Q: The target is an ACT domain-containing protein from Clostridia.

Target sequence: MAIRQLSVFVENKKGSLHEITDVLAKAGLDLRSMCVADTQNFGIVRIITNDPDKAAKILTDEGHAANIREVAAFAVPDVPGGLAKALNLLETNGENIEYMYALVTSAEGKAYTVMRTDDTARTEALLAANGIEILVDANL

Starting binder: MKLLATLEDVHMKNGKVKEGYVLEDDDGNVYIPDANADTKYLGTLDDATDETYKEAKKAIEEYRKEHQ

A: Every structure and effect described here comes from a computed prediction of the interface, not from measurement.

Q: Are K2R and Y21L predicted to make this a better binder?

A: No, a worse one, with no reliable pose. Binder K2 only grazes target A65, but Y21, on a strand, rests against target F9 and N67 and hydrogen-bonds to N67 and R69. Leucine lacks the ring and hydroxyl, a plausible cost, though neither edit is tested alone.

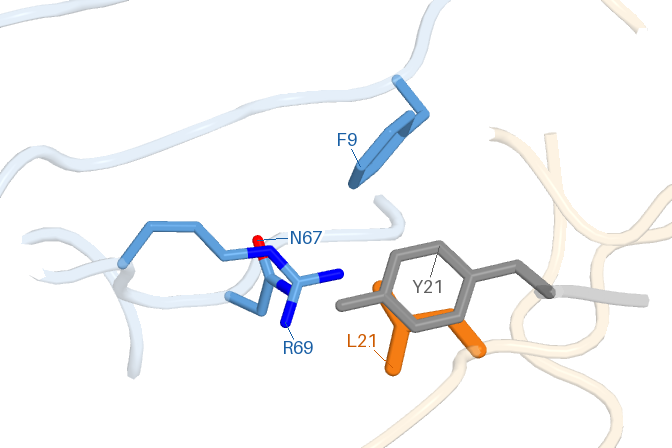
Y21L beside target F9, N67 and R69, with the old side chain gray, the new one orange and target residues blue. Throughout, dashed lines are the polar contacts of just the one model drawn; the text counts only contacts that most of the models share.

Q: What is the expected outcome of L3M and D25E?

A: Binding is likely impaired relative to the template, still the starting binder. Its strand residues L3 and D25 lie against target A65 and E11, respectively. A longer acid might clash with E11, but there is no dependable pose to check.

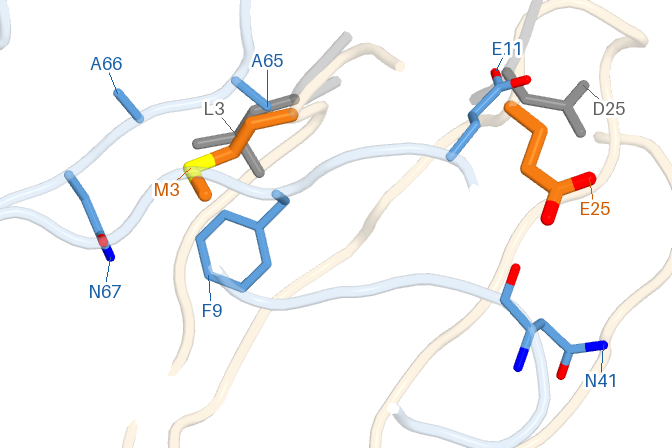
L3M and D25E near target F9, E11 and A65.

Q: Which way does predicted affinity move with L3F and D38Y?

A: It stays about level, so the template stands. Binder F3 touches target A65 as leucine does. In a loop, binder D38 sits near the like-charged target E98, whereas Y38 lies against E98, Y99 and R116 and hydrogen-bonds to R116. These added contacts bring no clear gain.

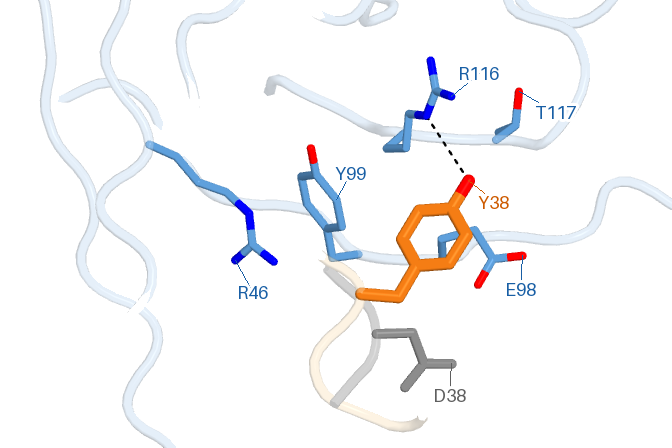
D38Y near target E98, Y99 and R116.

Q: After M1E and D26Y, is the binder expected to attach better?

A: No, less well, and its placement is uncertain. Binder M1 nestles against target F9, E11 and F42, a partly greasy, partly acidic site that probably disfavors glutamate. Tyrosine also cannot make the salt bridge from binder D26, in a loop, to target K13.

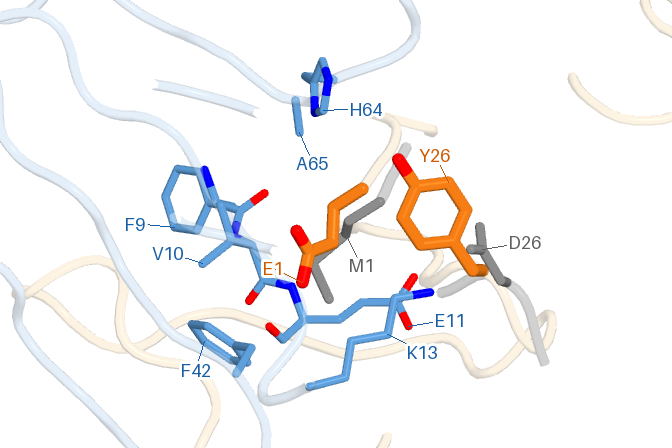
M1E and D26Y laid onto the earlier pose, near target F9, E11, K13 and F42.

Q: With M1N and D25T, would the modelled complex be more or less stable?

A: Less stable, with no trustworthy pose. Short, polar asparagine may cover target F9 and F42 poorly compared with methionine, and threonine changes the residue lying against target E11. Either could be responsible.

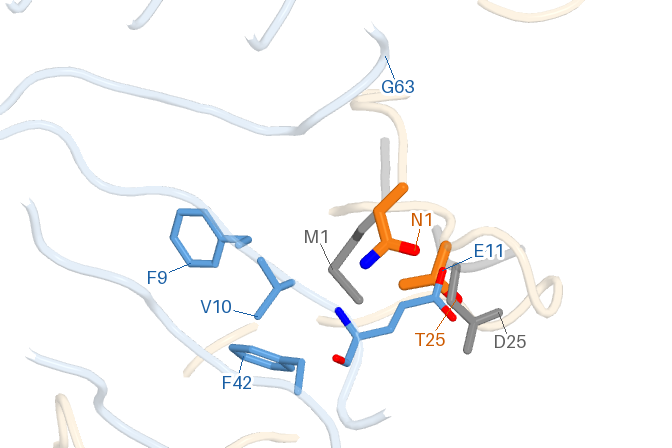
M1N and D25T laid onto the earlier pose, near target F9, E11 and F42.

Q: Are L3Y and P33K predicted to be deleterious?

A: Yes, and the binder finds no clear position. Binder L3 touches target A65, while P33, on a strand, sits against target F42. Lysine would bring a charge to that nonpolar contact, which may be unfavorable.

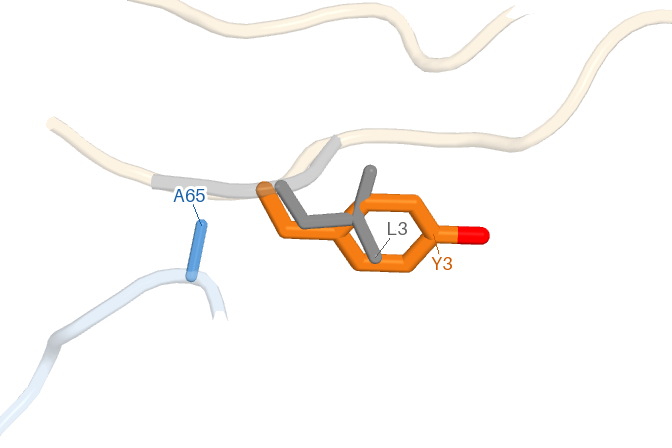
L3Y laid onto the earlier pose, beside target A65.

Q: Do M1L and P33W make a better binder in the prediction?

A: No, a worse one, again without a reliable pose. Binder M1 and P33 both touch target F42. Their replacements are hydrophobic too, so shape may matter: leucine is branched, and tryptophan is far bulkier than proline.

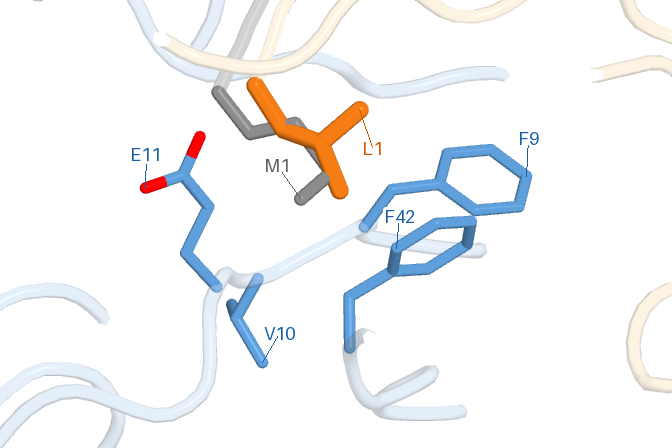
M1L near target F9, V10, E11 and F42.

Q: What is expected of L3E and L42Y?

A: Binding is likely comparable, and the template stays. Binder E3 only brushes target A65, giving up leucine's closer contact. Loop residue L42 of the binder touches target F42, and tyrosine extends this to target T39 and N41. The loss and gain may cancel, or both may matter little.

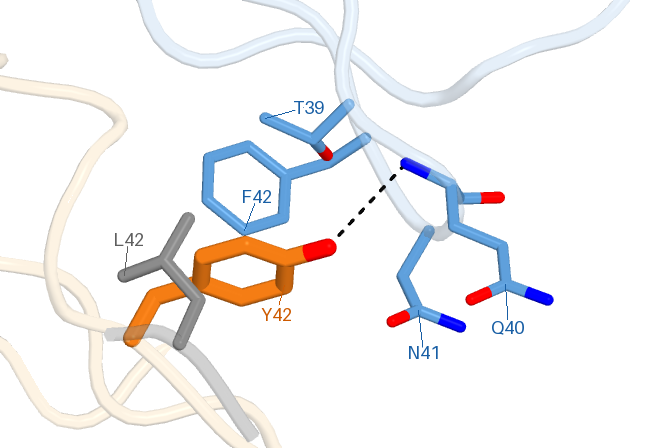
L42Y near target T39, N41 and F42.

Q: Where does predicted affinity go with L3Y and L42I?

A: It hardly moves, so neither edit is kept. Binder Y3 retains the contact with target A65, while I42 loses steady contact with target F42. Since L3Y is tolerated here, P33K becomes the likelier culprit in their earlier pairing.

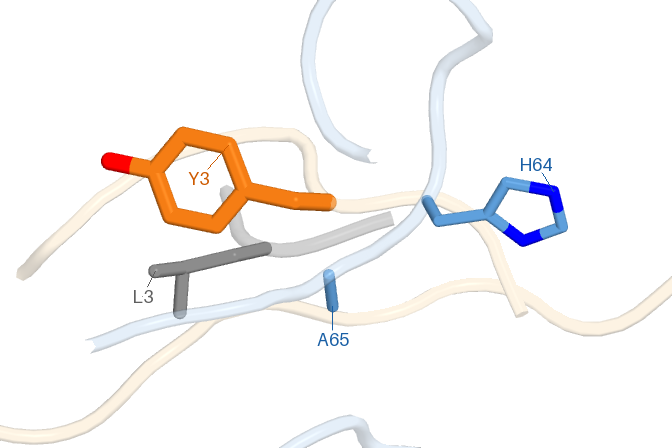
L3Y near target H64 and A65.

Q: Should the binder attach better after D25Y and A35R, as modelled?

A: No, less well. Binder D25 lies against target E11, and A35, in a loop, just reaches target R69. Tyrosine could crowd the first site and arginine could repel R69, but no firm pose emerges to show either.

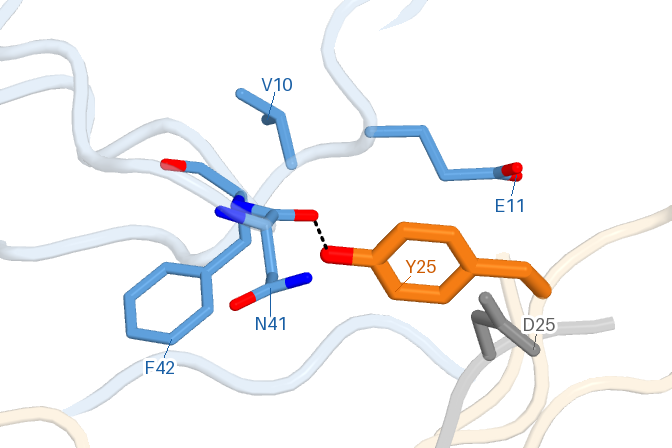
D25Y near target E11, N41 and F42.

Q: Would M1Q and D25M leave the predicted complex more or less stable?

A: Less stable, with an uncertain pose. Glutamine has roughly methionine's length but puts a polar amide by target F9 and F42, while binder M25 replaces the acid beside target E11. Every design altering binder M1 or D25 so far fares worse, though always with a second edit.

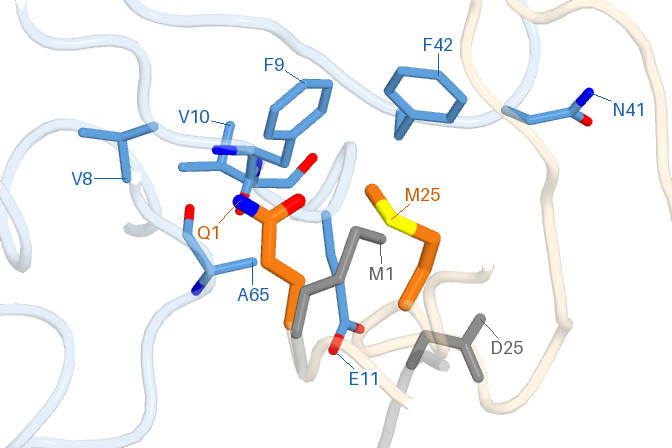
M1Q and D25M laid onto the earlier pose, near target F9, E11 and F42.

Q: Are P33V and T39L deleterious in the prediction?

A: No, they are advantageous, and this becomes the template. Binder V33 adds target I44 to proline's contact with F42. In a loop, binder T39 only skims target T39 and I44, whereas L39 rests on F42. Medium-sized nonpolar side chains seem to suit this patch. The pose also shifts, drawing binder D25 and D26 off target E11, so the cause may be broader.

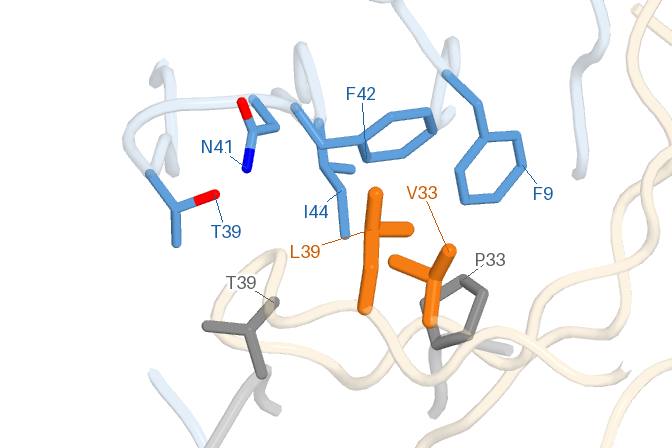
P33V and T39L near target F9, F42 and I44.

Q: Do K40R and L42Y give a better predicted binder?

A: Yes, and both join the template. In this pose, neither binder loop position touches the target steadily, before or after, so their own contacts do not explain the gain. Elsewhere, binder M1 gains contact with target F9, and binder Y31 with target F42.

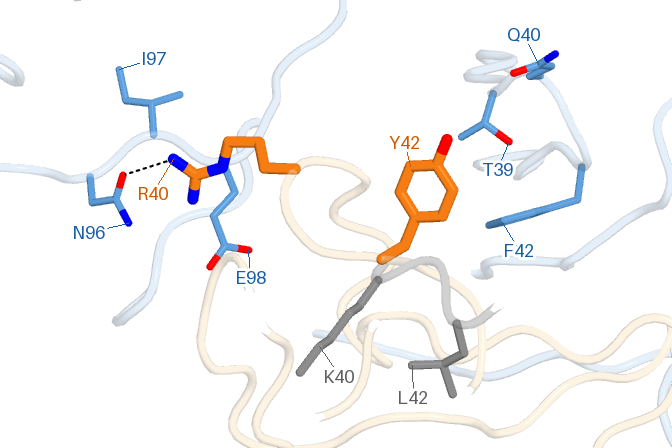
L42Y and K40R, with the old binder laid onto the new pose, near target T39, F42, N96 and I97.

Q: What is the expected result of D26S and D38S?

A: Binding is likely much improved, and this is the new template. Neither binder aspartate has a steady contact beforehand. Now S26 hydrogen-bonds to target E11 and K13, S38 lies against target Y99, and binder R40 bonds to the backbone of target I97. Small, neutral serines may let both loops approach the acidic target E11 and E98, though their shares cannot be separated.

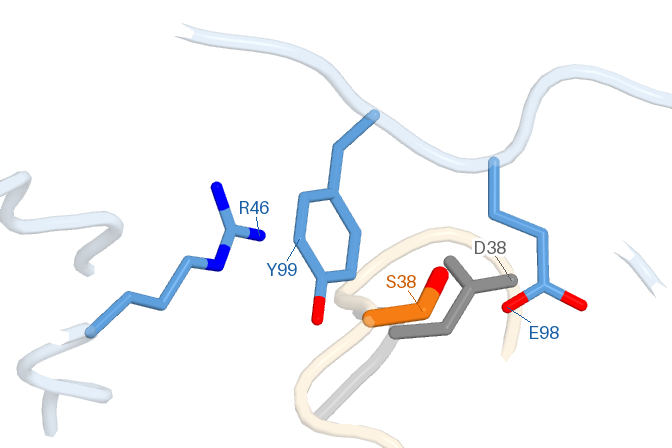
D38S near target R46, E98 and Y99.

Q: Which direction does computed affinity take with A37K and L39Y?

A: Sharply downward. Binder A37, in a loop, touches target Y99 and makes a backbone hydrogen bond to R46; lysine trades both for a salt bridge with target E98. Binder L39 by now fits against target A37, D38, T39, F42 and I44, of which tyrosine keeps only A37 and I44. The larger side chains probably spoil a close fit.

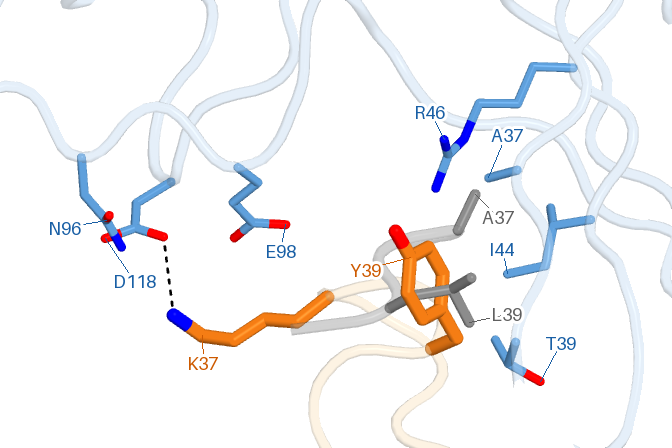
L39Y and A37K near target I44, R46 and E98.

Q: After M1F and E19Q, is attachment predicted to be better?

A: No, it is far weaker. Binder F1 touches target F9, V10, E11 and F42 as methionine does, but the backbone bond to target A65 gives way to one with E11. On a binder strand, Q19 reduces the salt bridge with target R69 to a hydrogen bond. Either change could be costly.

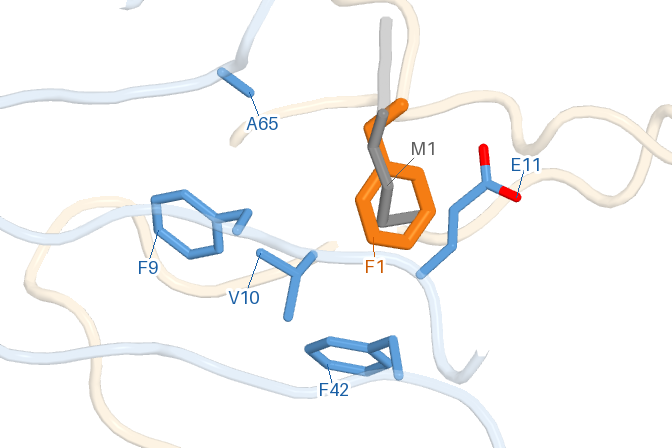
M1F near target F9, E11, F42 and A65.

Q: With S26H and V33L, would the modelled complex be more or less stable?

A: Much less stable. Binder H26 loses serine's bonds to target E11 and K13, and L33 keeps target F42 but loses valine's contact with F9. The pose shifts, parting binder Y21 from target N67. Both sites may have little room for larger residues.

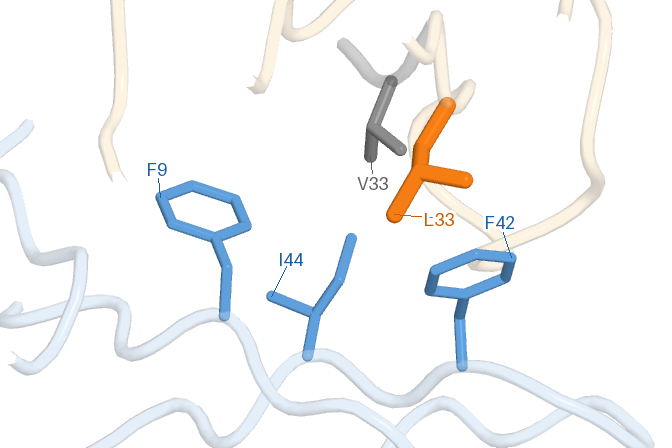
V33L near target F9, F42 and I44.

Q: Which design comes out best overall?

A: The one carrying P33V, T39L, K40R, L42Y, D26S and D38S, predicted to bind far better than the starting binder.

Its sequence: MKLLATLEDVHMKNGKVKEGYVLEDSDGNVYIVDANASLRYYGTLDDATDETYKEAKKAIEEYRKEHQ

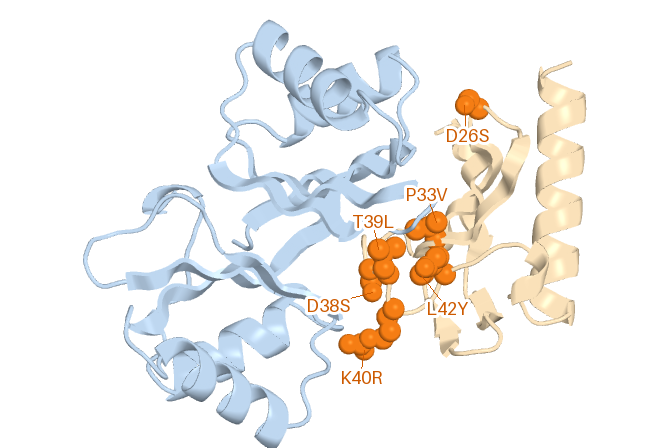
The whole final complex, with the target pale blue, the binder pale orange and side chains that differ from the start as orange spheres.

Q: What does this target want from a binder?

A: The predictions favor nonpolar cover for the target's strand surface around F9, F42 and I44: flexible methionine at binder position 1, compact valine at 33 and leucine at 39, supported by L23, Y31 and Y42.

Around that patch, they favor binder Y21 bonding to target N67, an acidic E19 facing target R69, and R40 reaching target N96 and I97. Small, uncharged loop residues appear to suit the rim, with binder S26 by target E11 and K13, and A37 and S38 by target Y99. Binder position 3 tolerates varied side chains.

The edits all come in pairs, so these preferences are inferences. The predictions argue against replacing binder M1 or D25, putting charge or extra bulk at 33, and placing large side chains at 26, 37 or 39, even when a new salt bridge results.